Minibinder mutations against a Solirubrobacterales NTF2 family protein

The site posed a problem of mixed chemistry: a binder had to cover β-strands rich in nonpolar side chains while accommodating scattered charges and the exposed backbone of neighbouring loops. The target was a nuclear transport factor 2 family protein from a Solirubrobacterales bacterium, and the binder was a 79-residue, three-helix miniprotein. All structures and binding outcomes were predictions from modelled interfaces, not measurements.

Target sequence: MTTASIENGLVGAWNAQVTFVEGAREGETESVLLTFLADGVVVHADRIPVFNGQLPRGIGEWAGESDRFSYWFNVVLNEPSGRPTHVVYVHGQGTLAADGTKFTASGGGEVYGSSGELLFANRANVEASRAPFMNRARESCGH

Starting binder: PPEEIFEEIYALHDDLFREYYRRAYGIDDDEAEPAFDEEDFEADEEDLERFFQDPEVRRILRIFQRHARLFLAAAAERR

Here is the predicted structure of the unmutated complex.
Amino acid sequence: MTTASIENGLVGAWNAQVTFVEGAREGETESVLLTFLADGVVVHADRIPVFNGQLPRGIGEWAGESDRFSYWFNVVLNEPSGRPTHVVYVHGQGTLAADGTKFTASGGGEVYGSSGELLFANRANVEASRAPFMNRARESCGH
Amino acid sequence: PPEEIFEEIYALHDDLFREYYRRAYGIDDDEAEPAFDEEDFEADEEDLERFFQDPEVRRILRIFQRHARLFLAAAAERR
Repeated sequence: MTTASIENGLVGAWNAQVTFVEGAREGETESVLLTFLADGVVVHADRIPVFNGQLPRGIGEWAGESDRFSYWFNVVLNEPSGRPTHVVYVHGQGTLAADGTKFTASGGGEVYGSSGELLFANRANVEASRAPFMNRARESCGH
Repeated sequence: PPEEIFEEIYALHDDLFREYYRRAYGIDDDEAEPAFDEEDFEADEEDLERFFQDPEVRRILRIFQRHARLFLAAAAERR
């Protein structure tokens, strides 16, 4: 906890647009929700949860100093039957905008099969803005 | 072996999210799925903060992260 500003400024939920710029998914985009928590936890979710025995959710950690931060998390993917099939390792480094309303990041992801085989890797750029009206209203956090 | 570590990662991941959904949305382990709408699936950062501040949850998270690193290392050795 070397700077209070990055922890306060990054904490919360963010609508992130992921643009893949290298690798198997080059040119594709995704819309995801990233939630950064105090104590260095990051949670990743798709905008539409799938409840078929496994939810494609990511859990990991983040750390930051000043206006810069890094994050890394793993997502477990299932077939529709609920059988787990893949682990995705997602990682990135970002910069929080001075007004705290946006961040950008760059990084990548590696998709592994359940036997440890690397299926593909990609790099991505992230642009994010705070999620609107999510339960982070300042009045509710003022207590 | 990567396969065994993968199964541990999955079990830990599933435990964390099942418990989170149980606490945040009231979903019981013995219920298949409650009704969703768009407002219900967005994470509440306050609920997530409370969940991951629980020492037992943090312990499971650390074990999960360690297994994830072991899996990645084992995957690298296969290449």

Each variant was built from, and compared with, the parent, meaning the best design up to that point. All mutations were in the binder.

1. A43L shifted predicted binding favorably. The loop alanine had only grazed target L33, T35 and M134, whereas leucine rested against target V43 and R57, probably because its longer nonpolar side chain could reach the sheet. Binder E45 also gained contact with target T35. This variant became the parent.

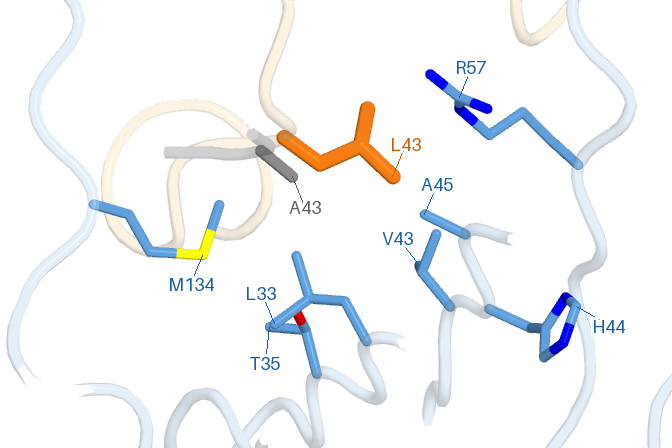
A43L near target V43 and R57, with the old side chain gray, the new one orange and target residues blue. Dashes in these pictures mark polar contacts in a single prediction; some don't hold up in repeat predictions, and the text doesn't count them.

2. F17V/A24E/R58H was predicted to be strongly affinity-reducing. In helix 1, F17 had covered target V43, R57 and I59; the smaller valine met only L55, in a different pose. In helix 3, histidine lost the salt bridge from R58 to target D39. Either loss could have mattered, while position 24 had no steady contact before or after.

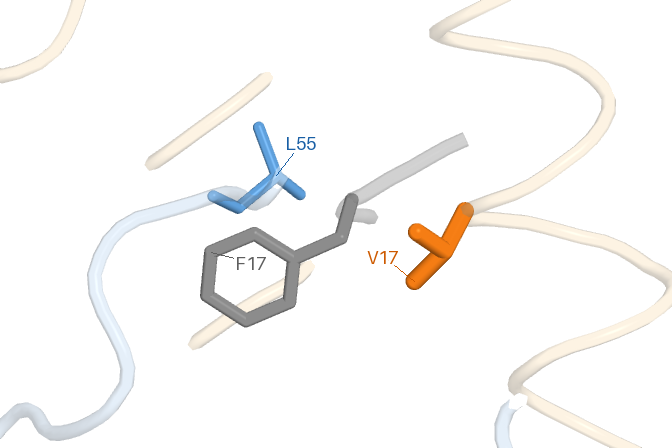
F17V and target L55, with the old binder laid onto the new pose.

3. With D44E/E49Q/F71Y, the binder was expected to bind much less avidly. Tyrosine in helix 3 hydrogen-bonded to the backbone of target G113 and G116 but gave up the contact of F71 with V87, and the pose shifted. Binder E44 gained salt bridges to target R136 and R138, while Q49 made no steady contact. The new polar bonds apparently did not offset the altered fit.

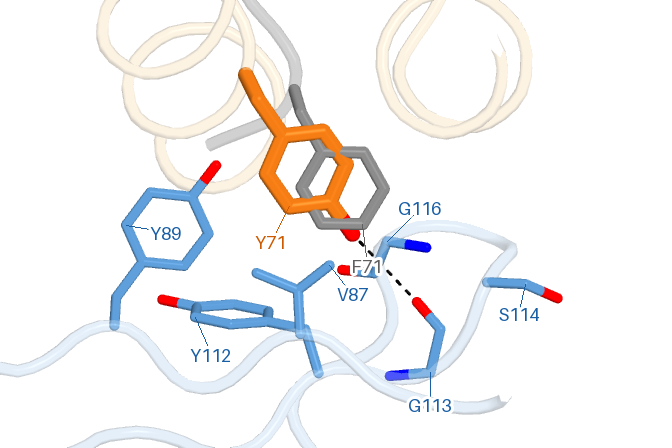
F71Y among target V87, Y112, G113 and G116.

4. On trying E38K/E49Q/R79Q, modelled binding rose. Q49 in helix 2 settled against target L37, which glutamate had only brushed, and the terminal Q79 gained a hydrogen bond to the backbone of target G116. Loop residue K38 lay loosely near target L55 and R57. No single mutation could be credited, and all three passed into the new parent.

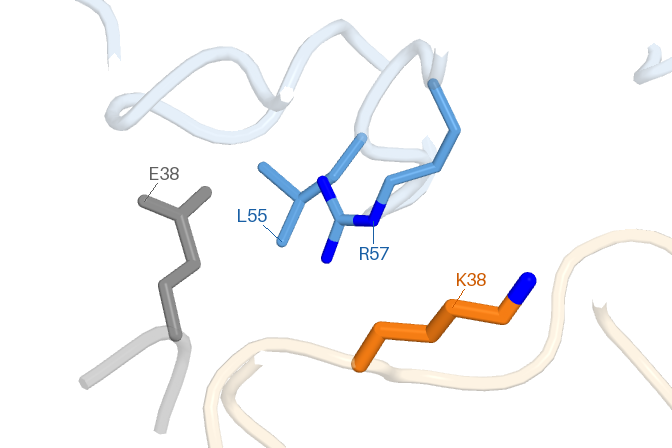
E38K near target L55 and R57, with the old binder laid onto the new pose.

5. In the F36Y/L48H/R58I variant, the predicted interaction was greatly weakened. L48 in helix 2 had lain across target T35, L37 and V43; histidine offered only a hydrogen bond to T35, plausibly a poor trade on so nonpolar a patch. Positions 36 and 58 made marginal contacts before and after. The pose shifted, and binder H13 lost its hold on target R57 and V76.

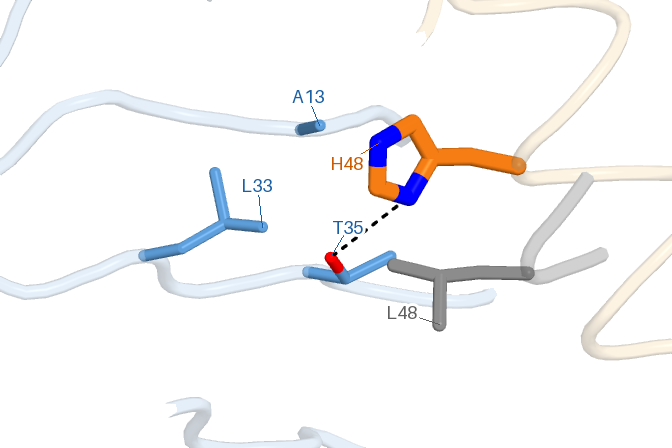
L48H near target A13, L33 and T35, with the old binder laid onto the new pose.

6. E45R/F52Q/F71V shifted predicted binding sharply for the worse. The variant could not be placed reliably on the target, so its contacts were unknown. In the parent, E45 had touched target G12 and T35, F52 had covered L37, V41 and I59, and F71 had covered V87, Y112 and G116. Removing two aromatic rings from separate nonpolar patches was a plausible cause.

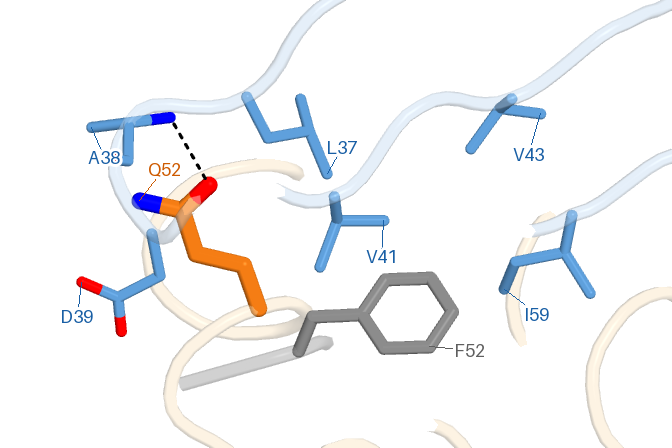
F52Q with target L37, V41, V43 and I59.

7. R78L was predicted to be affinity-neutral. Near the end of helix 3, a glancing contact with target S115 gave way to leucine resting on G116. The positive charge seemed dispensable there, and the parent was retained.

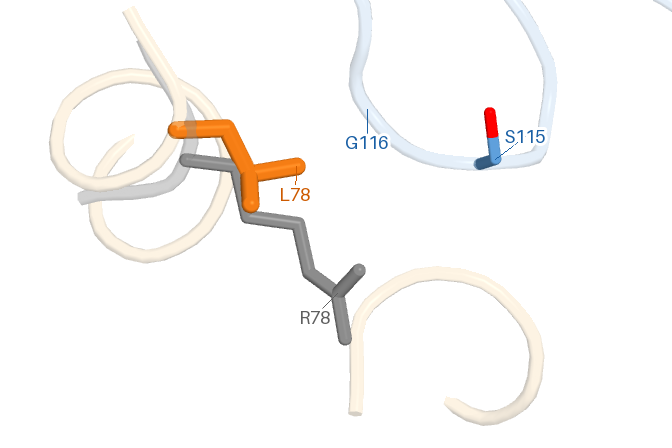
R78L beside target S115 and G116.

8. With D40Q, the binder was expected to bind much as before. Neither side chain at this loop position engaged the target steadily, which probably explained why removing the charge mattered little.

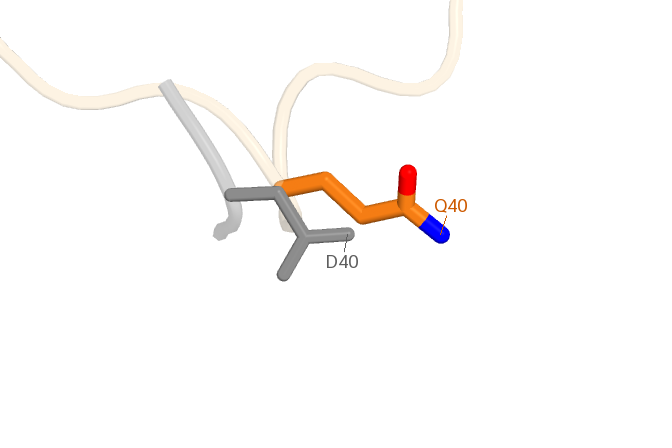
D40Q, with no target residue close enough to be drawn.

9. On trying Q65R/L72R/Q79R, modelled binding dropped. R65 in helix 3 turned a hydrogen bond with target E61 into a salt bridge. However, R72 largely lost the leucine's contact with target Y89 and Y112, and R79 lost the bond to the G116 backbone. The pose shifted, drawing binder F6 off target P84 and T85. Replacing the nonpolar side chain against the two tyrosines may have been costly.

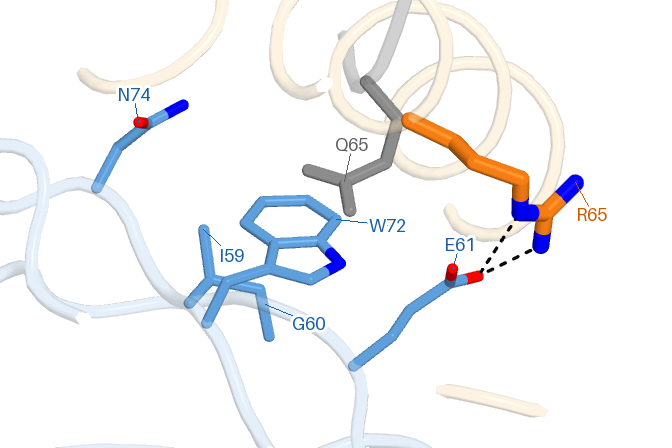
Q65R near target I59, E61 and N74.

10. In the A24G/E45D/F64L variant, the predicted interaction was weakened. The shorter D45 only skimmed target G12, T35 and their neighbours, and leucine in helix 3 scarcely reached target I59, where F64 had rested. Binder L43 and Q65 also lost contacts, with target R57 and E61 respectively. Reduced reach was a likely cause, though G24, which had no steady contact, might have loosened helix 1.

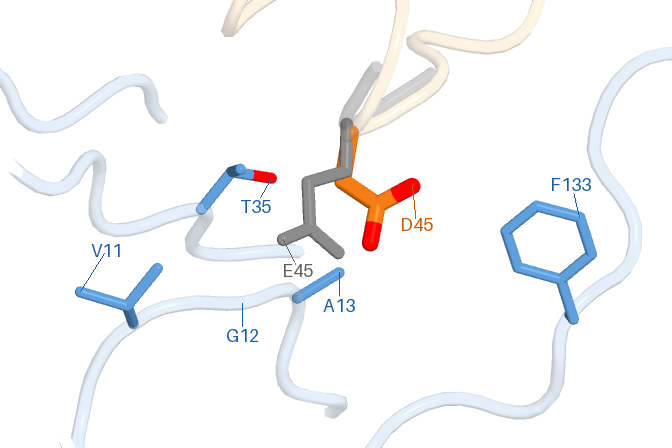
E45D near target G12, A13, T35 and F133.

11. F6Q/L43W/E45V shifted predicted binding very unfavorably. F6 in helix 1 had spanned target P84 through V87 and S114; glutamine kept only V87 and added a hydrogen bond to the G113 backbone. W43 exchanged target R57 for L33, V45 lost target T35, and the pose moved. The loss of the broad aromatic contact was a reasonable suspect, but was not tested alone.

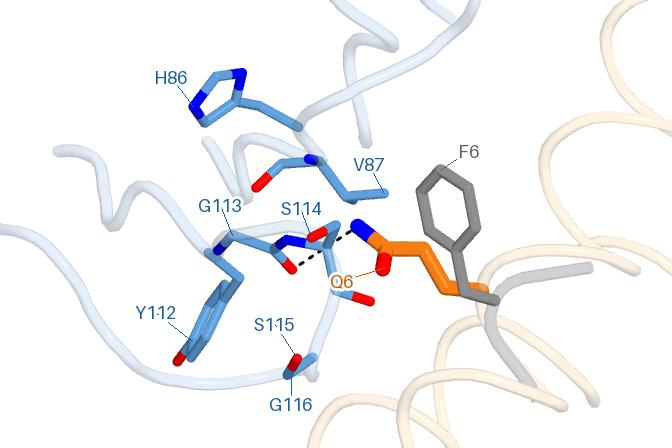
F6Q among target H86, V87, G113 and S114.

12. P2A was predicted to be affinity-neutral. At the start of helix 1, alanine touched target S115 as proline had, suggesting that this contact did not need the ring.

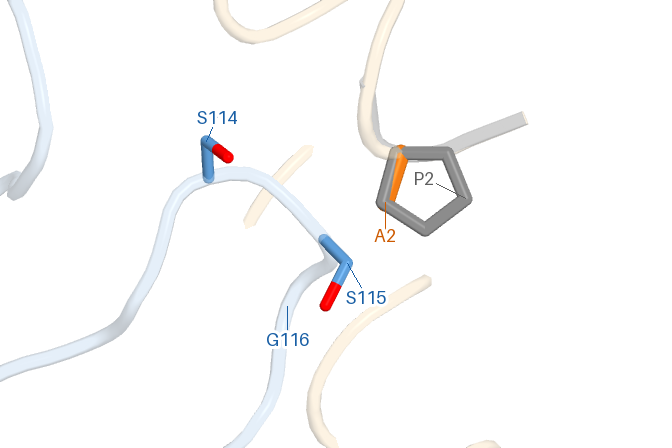
P2A beside target S114, S115 and G116.

13. With I9V/Y10A/E39G, the binder was expected to bind more avidly. In helix 1, A10 kept the tyrosine's contact with target P84, and V9 brushed target V87 instead of V76. Loop residue G39 dropped faint contacts with target P49 and L55. The contacts did not explain the gain, although smaller side chains may have eased the fit. This variant became the parent.

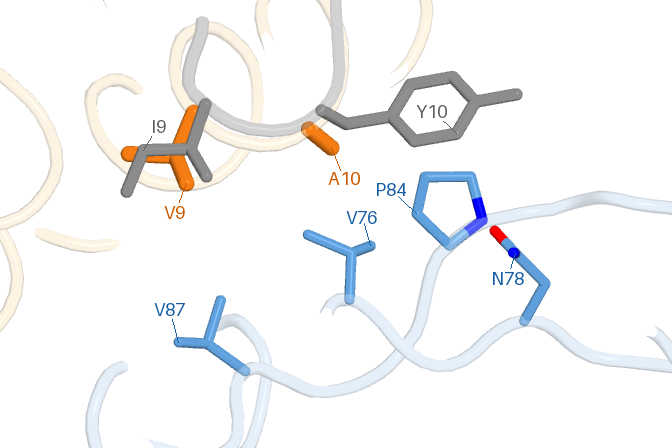
Y10A and I9V near target V76, P84 and V87.

14. On trying D40Q/Q65I/R78L, modelled binding held steady. I65 touched target W72 as well as E61, and binder R69 gained a salt bridge to E61. L78 stayed against target G116 but could not form the arginine's hydrogen bond to the S115 backbone, and Q40 remained out of contact. The parent was kept.

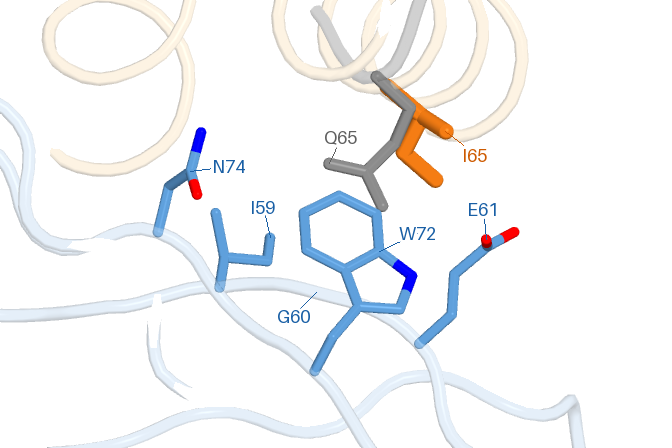
Q65I near target I59, E61 and W72.

15. In the E42D/E46R/R69I variant, the predicted interaction was preserved. Loop residue D42 still only grazed target M134, R46 in helix 2 reached target F133, and I69 in helix 3 lost a faint contact with target E61. Binder R78 lost its bond to the target backbone. These exchanges seemed peripheral, and none was carried forward.

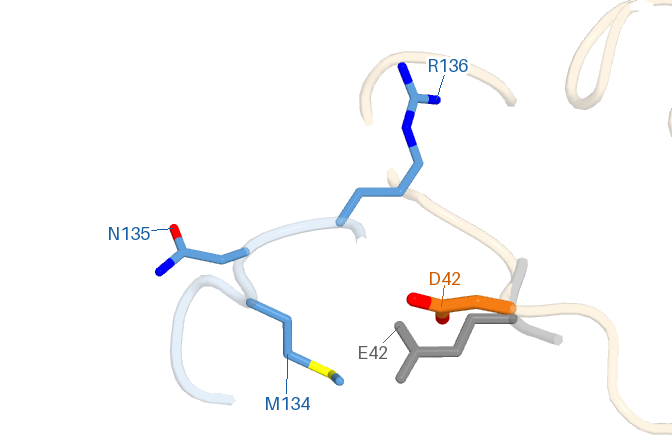
E42D near target M134, N135 and R136.

16. E42V/F52V/R78Q left predicted binding about where it was. V52 lost target I59 but still covered L37 and V41, suggesting that a smaller nonpolar side chain could serve there. Q78 kept the hydrogen bond to the backbone of target S115, and V42 made no steady contact. The parent was unchanged.

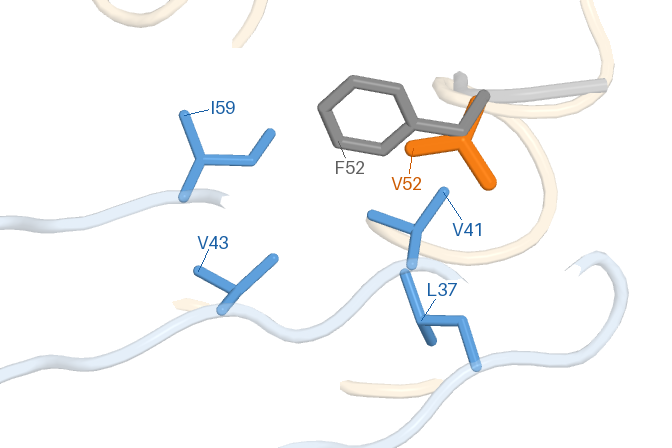
F52V with target L37, V41, V43 and I59.

17. E33R/F36L/Q65R was predicted to be affinity-neutral. R65 formed a salt bridge with target E61 and hydrogen bonds to N74 and the I59 backbone, while binder R78 lost its bond to target S115. Loop residues R33 and L36 made only fleeting contacts. The richer polar network brought no net gain, perhaps because burying charged groups has its own cost, and the mutations were not kept.

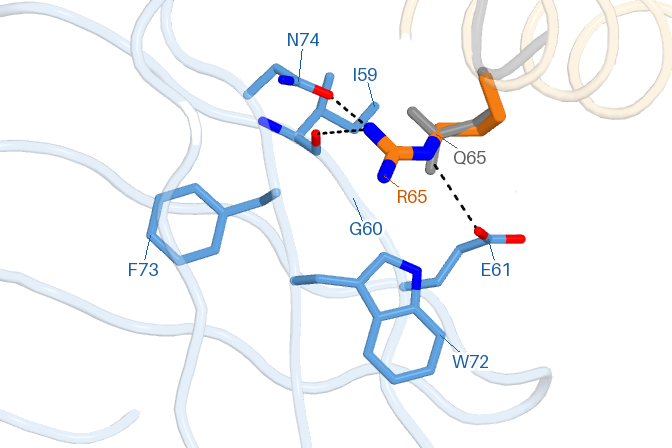
Q65R among target I59, G60, E61 and N74.

The best design was variant 13, which carried I9V/Y10A/E38K/E39G/A43L/E49Q/R79Q. Its interface was modelled with confidence, and its predicted binding was far better than that of the starting binder.

Final binder: PPEEIFEEVAALHDDLFREYYRRAYGIDDDEAEPAFDKGDFELDEEDLQRFFQDPEVRRILRIFQRHARLFLAAAAERQ

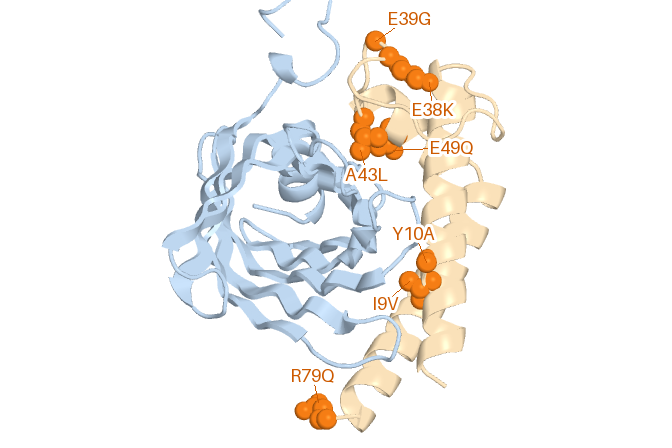
The final complex, with the target pale blue, the binder pale orange and side chains that differ from the start as orange spheres.

The predictions favored continuous nonpolar coverage of the target's sheet. Binder F17, L48, F52, L61 and F64 covered the patch formed by target L37, V41, V43 and I59. Binder F6 lay along target P84 through V87, while F71 and L72 covered target V87, Y89 and Y112. Phenylalanine was favored at binder positions 6, 17, 64 and 71, and leucine at 48 and 72, although these were only changed alongside other mutations. Position 52 tolerated valine. Leucine at 43 gave the only gain from a single mutation, though it had no steady contact in the final model.

Among polar contacts, the predictions favored keeping binder H13 at the backbone of target R57, E45 against target G12 and T35, and R58 paired with target D39. Every variant that replaced E45 or R58 fared worse, again in company with other mutations. Binder positions 2, 40, 42, 65 and 78 were permissive, and smaller residues at 9 and 10 were accommodated. The main thing to avoid was giving up nonpolar coverage for a new hydrogen bond or salt bridge, since variants that did so were predicted to bind less well.